# A nanobody against the helical face of VapC

The site on the bacterial ribonuclease VapC poses a problem of mixed chemistry. Its helices and adjoining loops put aromatic and aliphatic side chains close to several glutamates. A binder has to cover the oily surface without stranding charged groups away from water, and here it must do so with the loops of a nanobody (VHH).

Target sequence: MNKRILVDTSIWVEYFNRPESEYAQRLAEFLEMEAVCVTGIILAELLQGAKTDAEFELLRKNLKVLPLLKESEKTWEKVGKLSFELQRKGTVIPLTDCLIAVLAQENNCQVFTLHNHFTHVPQLEII

Starting nanobody: QVQLQESGGGLVQAGGSLRLSCAASGSFFSRLSMGWYRQAPGKEREQVAGIRRNGRTNYADSVKGRFTISRDNDTVYLQMNSLKPEDTAVYYCAAGLFLLASRRIAAPYWGQGTQVTVSS

Computed backbone of the complex, before any changes:
């Protein structure tokens, strides 16, 4: 499998809180295949959820080993465009989810998520 | 902080057995995947075996059928049977919220290593 998988915060929360769940087991398999990447916004969302300094450092150290997908100025323009076009079609998706979707498009990633929001984004593979 | 301490290494004759132990310190270990890696002189570090939080295991092809990884709370073990001179290496315990098979992306926590020497 050569295609990278961008895993959003909802799946990571399952991985940490419910390790026996189907979602957590699937994430573990993708991690072992070295297929998983992160974004800056996903990293920030996970870190802000830490309850202690020890938990924060644990998350930071572990997530640091994953490839980070980086935004460019063009990324931000595409995010604005995606959000604008979806609103005109009657769909409101958080701007942070638009960012995740655009980064996945730019990097030809599949998106692993619990959120139905992403089904509204054109040409996005959701798993 | 997560700290890992290996023990059980030593000198053994070919065909013999050793059991490595890795004791983890800290209150966070039930949430970690753990594994064993080894590095022979002049070679890159390689994964030998891993065990997930849910108990699922994986092994390098070179040790399948001879090595067994197991876990008891905060301690992980590597039972090494039918040892060969090629198994001579420093063995490292590793831990993280996930472990990757590739040595290009290392686990965040490592022990200091224990020497295993297999003589012919």
């Amino acid at each position: 499998m050569n295609k990278r998988i961008l895993v959003d915060t909802s799946i990571w929360v399952e991985y940490f809180n419910r390790p026996e769940s189907e979602y957590a087991q699937r994430l573990a398999e993708f991690l072992e295949m070295e297929a998983v990447c992160v974004t800056g916004i996903i990293l920030a969302e996970l870190l802000q959820g830490a309850k202690t300094d020890a938990e924060f450092e644990l998350l930071r150290k572990n997530l640091k080993v994953l490839p980070l997908l980086k935004e460019s100025e063009k990324t931000w323009e595409k995010v604005g465009k995606l959000s604008f076009e979806l609103q005109r079609k009657g769909t409101v998706i958080p701007l942070t989810d638009c960012l995740i979707a655009v980064l996945a498009q730019e990097n030809n990633c599949q998106v692993f998520t619990l959120h139905n929001h992403f089904t509204h984004v054109p040409q996005l593979e959701i798993i | 902080q997560v700290q890992l301490q290996e023990s059980g290494g030593g000198l053994v004759q070919a065909g013999g057995s050793l059991r490595l132990s890795c004791a983890a310190s800290g209150s966070f270990f039930s949430r970690l995947s753990m594994g064993w890696y080894r590095q022979a002189p002049g070679k890159e570090r390689e994964q030998v075996a891993g065990i997930r939080r849910n108990g699922r295991t994986n092994y390098a092809d070179s040790v399948k059928g001879r090595f067994t990884i197991s876990r008891d709370n905060d301690t992980v073990y590597l039972q090494m049977n039918s040892l060969k001179p090629e198994d001579t290496a420093v063995y490292y315990c590793a831990a993280g919220l996930f472990l990757l098979a590739s040595r290009r992306i290392a686990a965040p926590y490592w022990g200091q290593g224990t020497q295993v020497t297999v003589s012919s």

Residues are numbered sequentially along each chain, not by an antibody scheme. All structures and changes in binding described here come from computer prediction, and none has been measured. Each variant is made from the working design, the best one so far, and compared with it. Mutations are always in the binder.

## The CDR3 and CDR2 loops

Phe98Leu/Ser102Pro makes the binder attach less well to the target in the prediction. Both positions lie in CDR3: one loses an aromatic ring, and the other gains a proline that restricts the backbone. Neither the starting design nor this variant can be placed reliably on the target, so no contacts explain the result, and the pair alone cannot tell us which mutation matters.

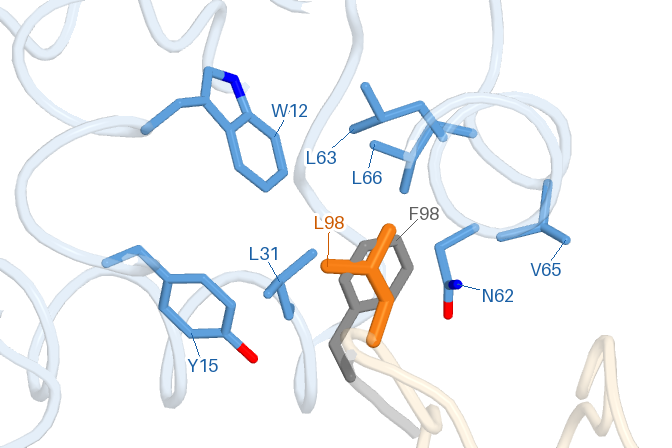
Phe98Leu near the target's Trp12, Tyr15, Leu31 and Leu66, with the old side chain gray, the new one orange and target residues blue. Each close-up shows one of several predicted models, with close polar atoms joined by dashes; the text goes by what most predictions agree on, which may be fewer bonds.

Leu100Val/Ile105Leu leaves predicted binding about the same. Both CDR3 mutations exchange one aliphatic side chain for another. Val100 lies against the target's Glu34, while Leu105 finds no consistent partner. The starting design offers no dependable contacts for comparison, and it remains the working design.

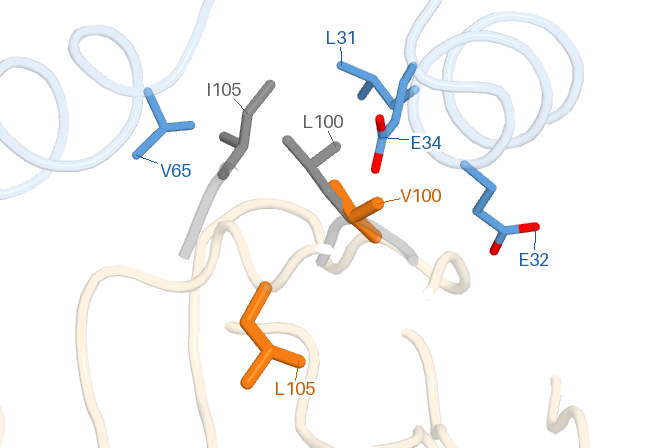
Leu100Val/Ile105Leu, with the target's Leu31, Glu32, Glu34 and Val65.

With Phe98Ala/Pro108Gly, the binder is expected to bind more weakly than the working design. Alanine removes most of the side chain at 98, and glycine frees the CDR3 backbone at 108. Either lost nonpolar surface or added flexibility could be costly, but the placement remains too uncertain to say.

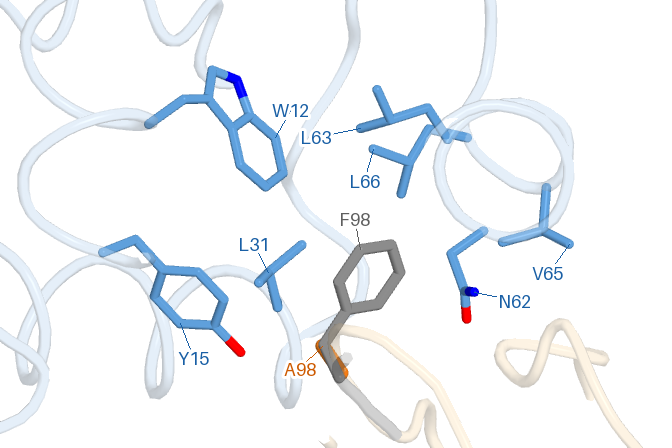
Phe98Ala, with target residues including Trp12, Tyr15, Leu31 and Val65.

Arg53Leu/Phe98Lys gives a binder predicted to hold the target less well. It removes a positive charge from CDR2 and puts one in place of the CDR3 ring, and again no trustworthy binding geometry emerges. Every variant that has replaced Phe98 so far has lost ground, though always with a second mutation present.

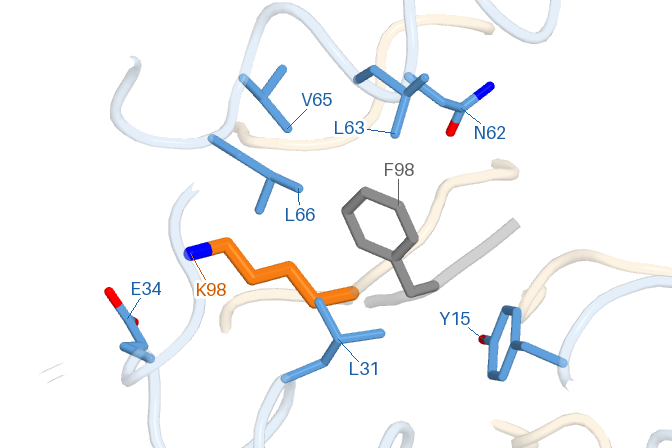
Phe98Lys, with target residues including Tyr15, Leu31, Glu34 and Leu66.

Ser102Pro alone makes little difference to modelled binding and is not kept. The proline only grazes the target's Glu34. Since it is tolerated on its own, the loss in the first variant probably came from Phe98Leu.

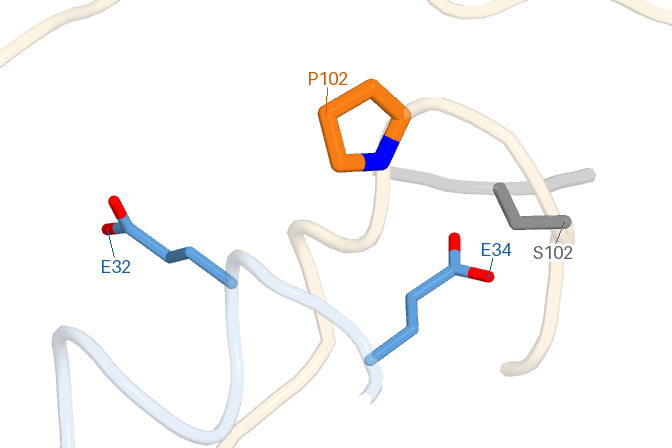
Ser102Pro, with the target's Glu32 and Glu34.

With Arg52Lys in CDR2, predicted binding roughly matches the working design. Lysine keeps the positive charge but replaces the flat guanidinium group with an amine. The complex is poorly defined with either residue, so the tie says little about what this position needs. Arg52 stays.

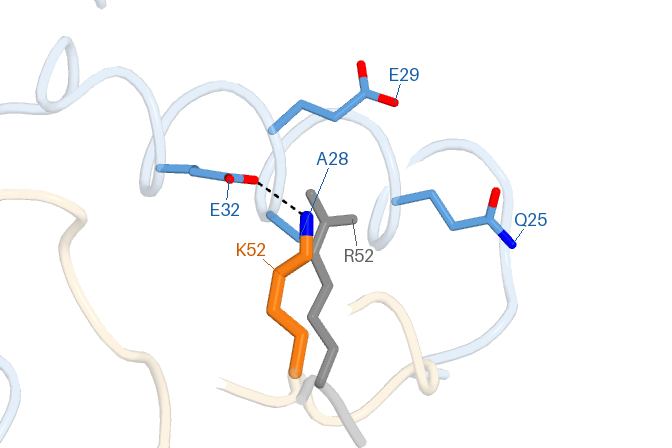
Arg52Lys, with the target's Gln25, Ala28, Glu29 and Glu32.

## Where these loops meet the helices

Ala101Gly makes the binder engage the target better in the prediction, and this variant becomes the working design. With alanine at this CDR3 position, the binder had no settled place on the target. Now the backbone of Gly101 forms hydrogen bonds with the backbone of the target's Glu32 and with its Glu34. Glycine has no methyl group and can adopt backbone angles that are unfavorable for alanine, so it plausibly lets the loop come close enough to make these bonds. We also now have a modelled interface against which to read further mutations.

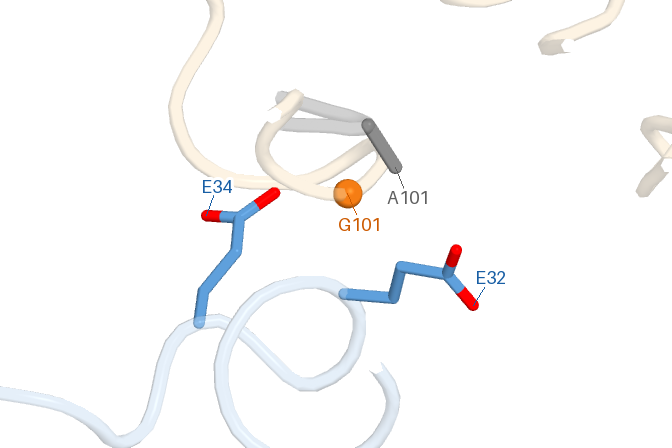
Ala101Gly, with the target's Glu32 and Glu34.

Arg52Tyr/Phe98Lys makes predicted binding much weaker. In the working design, Arg52 forms a salt bridge with the target's Glu32 and rests against its Ala28. Phe98 nestles among the target's Trp12, Tyr15, Leu31, Asn62, Leu63, Val65 and Leu66, a largely hydrophobic pocket. The variant loses its defined placement. Tyrosine cannot supply the charge for the salt bridge, and lysine brings a charge to an oily site, so either mutation could be responsible.

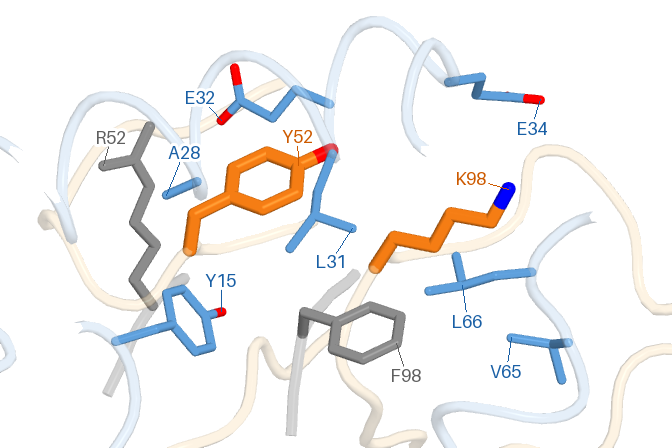
Arg52Tyr/Phe98Lys, with target residues including Tyr15, Ala28, Leu31 and Glu32.

With Phe98Leu alone, the binder is computed to bind more weakly than the working design. The pocket contacts of Phe98 give way to an uncertain placement of the binder. This is an informative test because leucine is also hydrophobic. Being nonpolar is apparently not enough, and the pocket seems to call for the size or flat shape of the ring.

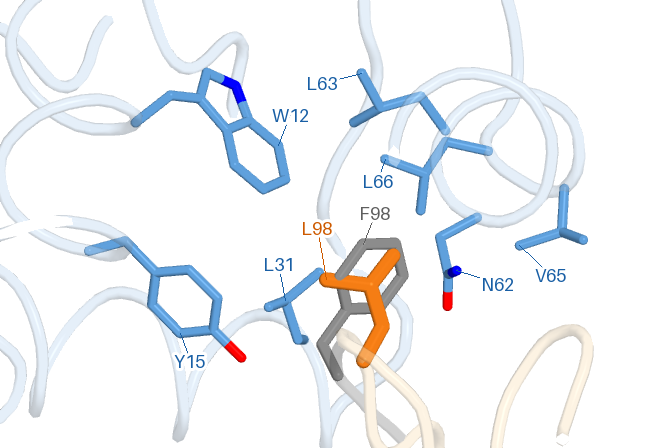
Phe98Leu, with the target's Trp12, Tyr15, Leu31, Asn62, Leu63, Val65 and Leu66.

Leu97Met, next door in CDR3, leaves the binder about as good in the prediction. Both residues make backbone hydrogen bonds to the target's Tyr15 and Asn62, and both fit against its Phe16, Leu58, Leu59 and Asn62. Backbone bonds can survive a change of side chain, and flexible methionine seems able to cover the same surface. Elsewhere, the binder's Arg104 loses a hydrogen bond to the backbone of the target's Val65, at no evident cost. Leu97 is retained.

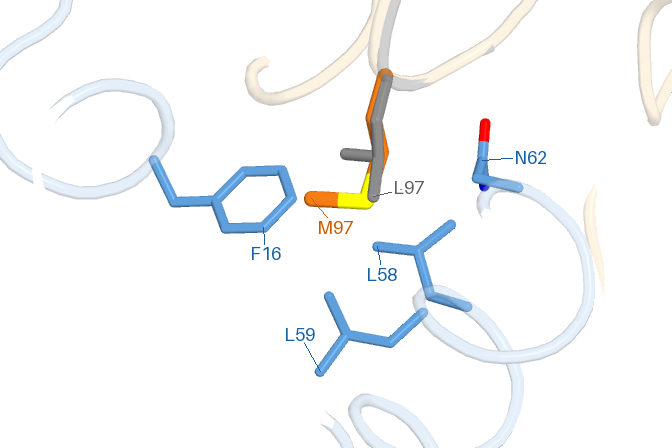
Leu97Met, with the target's Phe16, Leu58, Leu59 and Asn62.

Leu99Phe makes predicted binding much stronger and is carried forward. This CDR3 leucine only brushed the target's Leu31 and Glu32, whereas the phenylalanine lies firmly against Glu32. A glutamate has nonpolar methylene groups beneath its charged tip, and a broad ring can cover them.

The surrounding interface shifts as well. The binder's Phe29 meets the target's Phe16, its Arg53 meets Tyr15, and its Arg56 trades a hydrogen bond to Gln25 for a salt bridge with Glu32. Meanwhile the binder's Arg31 loses a salt bridge to the target's Glu55, and its Arg52 leaves Ala28. The gain may therefore reflect a better seating of the whole binder as well as the ring's own contact.

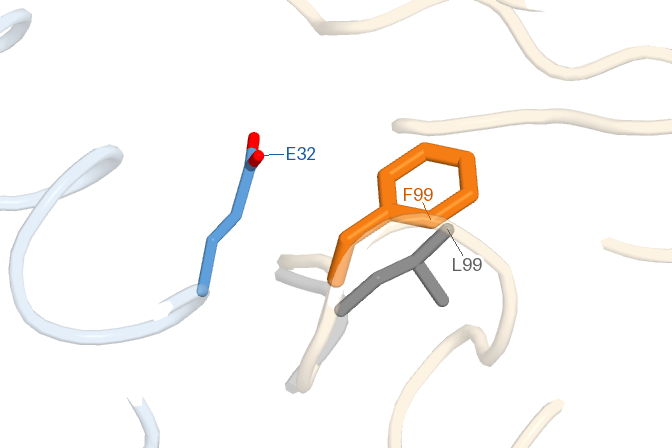
Leu99Phe, with the target's Glu32.

## CDR1 and the edges of the site

With Phe28Asn/Ser102Thr, the binder is predicted to bind more strongly than the working design, and both mutations are kept. In CDR1, Phe28 lay against the target's Glu55. Asn28 preserves that contact and adds a hydrogen bond to the target's Thr52, so a small amide seems well suited to this polar spot. In CDR3, Thr102 skims the target's Glu32 just as serine did. Elsewhere, the binder's framework residue Val2 reaches the target's Leu58, and its Leu100 reaches Val65. The new hydrogen bond is an attractive explanation, but neither mutation is tested alone, so credit belongs to the pair.

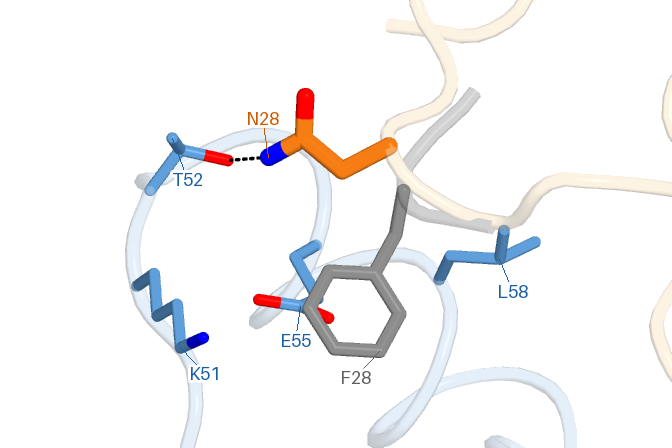
Phe28Asn, with the target's Lys51, Thr52, Glu55 and Leu58.

Leu32Phe/Ser33Thr makes the binder much poorer at binding the target in the prediction. Both CDR1 side chains grow. Phe32 presses against the target's Leu58, which leucine had only grazed, while Thr33 loses serine's faint contact with the target's Tyr15. The binder's Phe98 gains contact with the target's Tyr15 and Leu63, and its Pro108 with Lys61. However, the binder's Val2 comes off the target's Leu58, Asn28 loses its bond to Thr52, and Phe29 leaves Phe16. The extra bulk may push CDR1 out of position, a reminder that new contacts can accompany a worse overall fit.

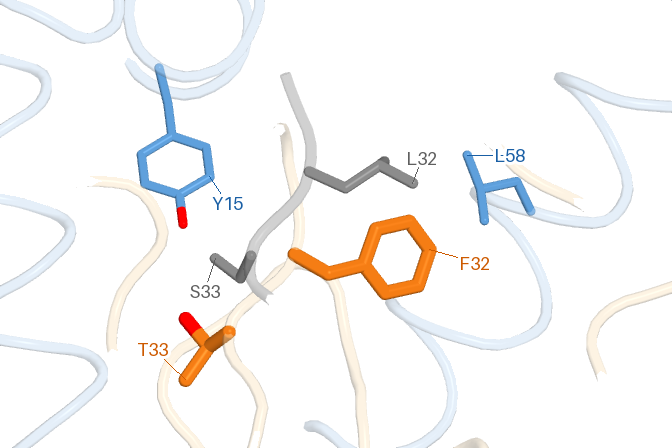
Leu32Phe/Ser33Thr, with the target's Tyr15 and Leu58.

Arg104Lys in CDR3 weakens modelled binding greatly. Arginine had only a glancing contact with the target's Glu34, lysine keeps no regular contact, and the binder's Leu100 slips off the target's Val65. These small changes do not really explain so large a loss. The guanidinium group may help to hold the loop in shape, but in any case keeping the charge is not sufficient.

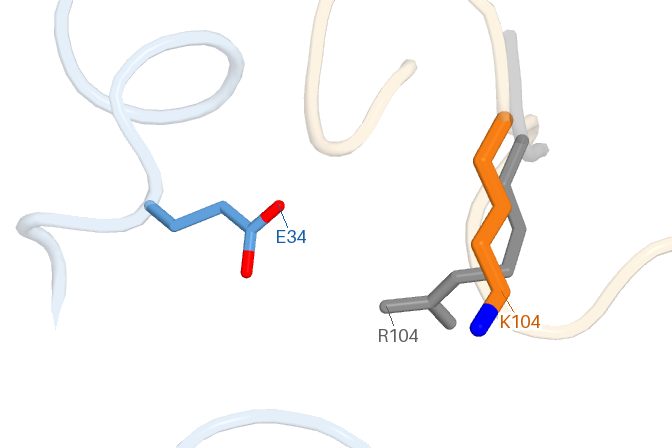
Arg104Lys, with the target's Glu34.

With Ala107Met, the binder is expected to bind far more weakly than the working design. This CDR3 alanine sits against the target's Lys61 and Asn62, whereas methionine makes no lasting contact. The binder's Pro108 takes over those partners and its Arg104 bonds to the backbone of the target's Val65, but its Val2 loses the target's Leu58. The likely reading is that a methyl group fits the space, while a long side chain forces the loop to rearrange.

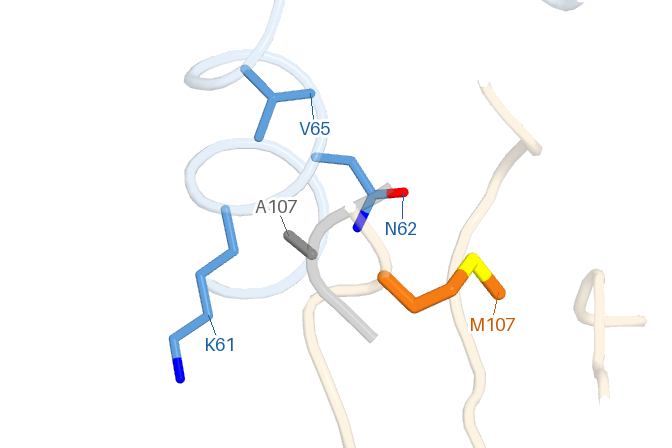
Ala107Met, with the target's Lys61, Asn62 and Val65.

Gly26His in CDR1 yields a binder predicted to grip the target far less well. Glycine lightly touched the target's Ala54, and histidine finds no stable partner. The binder's Phe29 loses the target's Phe16 and Leu59, and its Val2 loses Leu58. New contacts from the binder's Arg53 to the target's Phe16, and from Phe98 to Tyr15 and Leu63, do not compensate. Since the losses lie at other residues, glycine may be permitting a backbone shape that positions CDR1.

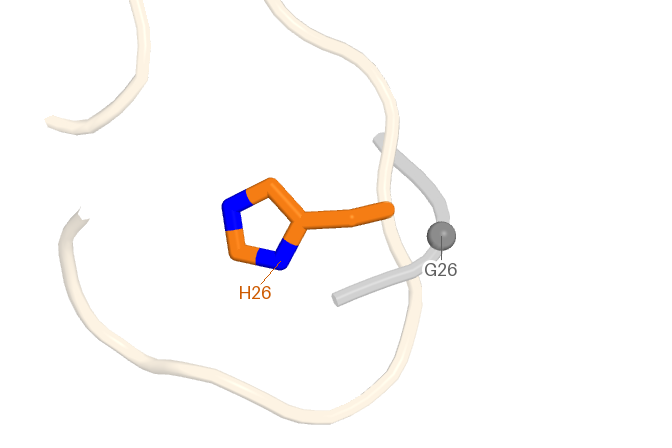
Close-up of Gly26His, with no target residue near enough to be drawn.

## Position 98 in CDR3

Phe98Asn makes predicted binding much weaker. In the working design, the ring is surrounded by the target's Trp12, Leu31, Asn62, Val65 and Leu66, but with asparagine the model can no longer place the binder with confidence. A small polar amide would underfill the pocket and pay a price for leaving water. That reading agrees with the leucine, alanine and lysine variants, none of which supplies a large nonpolar ring.

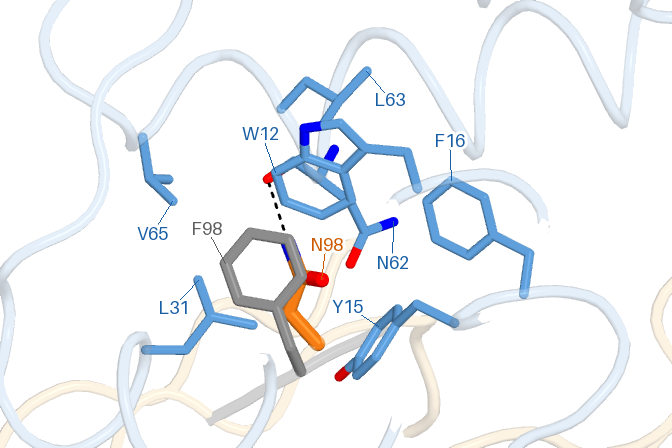
Phe98Asn, with target residues including Trp12, Leu31, Asn62 and Val65.

## The interface as a whole

The best design carries Phe28Asn/Leu99Phe/Ala101Gly/Ser102Thr. It is predicted to bind far better than the starting nanobody, and its interface is modelled with confidence.

Final sequence: QVQLQESGGGLVQAGGSLRLSCAASGSNFSRLSMGWYRQAPGKEREQVAGIRRNGRTNYADSVKGRFTISRDNDTVYLQMNSLKPEDTAVYYCAAGLFFLGTRRIAAPYWGQGTQVTVSS

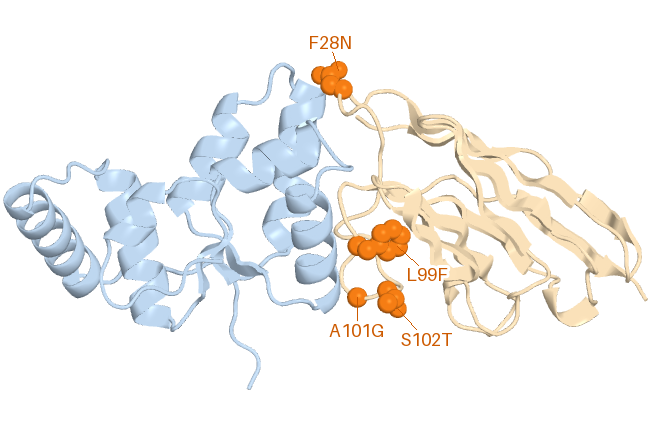
The whole final complex, with the target pale blue, the binder pale orange and the side chains that differ from the start shown as orange spheres.

The predictions favor an interface built around CDR3. Binder position 98 wants phenylalanine in the pocket lined by the target's Trp12, Leu31, Val65 and Leu66. Position 97 accepts leucine or methionine against the target's Phe16, Leu58 and Leu59, with its backbone bonded to Tyr15 and Asn62. The binder's Phe29, Leu100, Tyr109 and Val2 extend this nonpolar cover.

Around the target's Glu32, the predictions favor a ring at binder position 99 and glycine at 101 for a close backbone approach. The binder's Arg52 and Arg56 supply salt bridges to that glutamate. Further along the polar rim, the binder's Arg31 pairs with the target's Glu20, and its Arg53 bonds to the backbone of Tyr15 and Phe16. Asn28, favored together with Thr102, reaches the target's Thr52.

In the binder, the predictions argue against smaller or polar side chains at 98, bulky ones at 26 or 107, enlarging 32 and 33 together, and replacing Arg104 with lysine.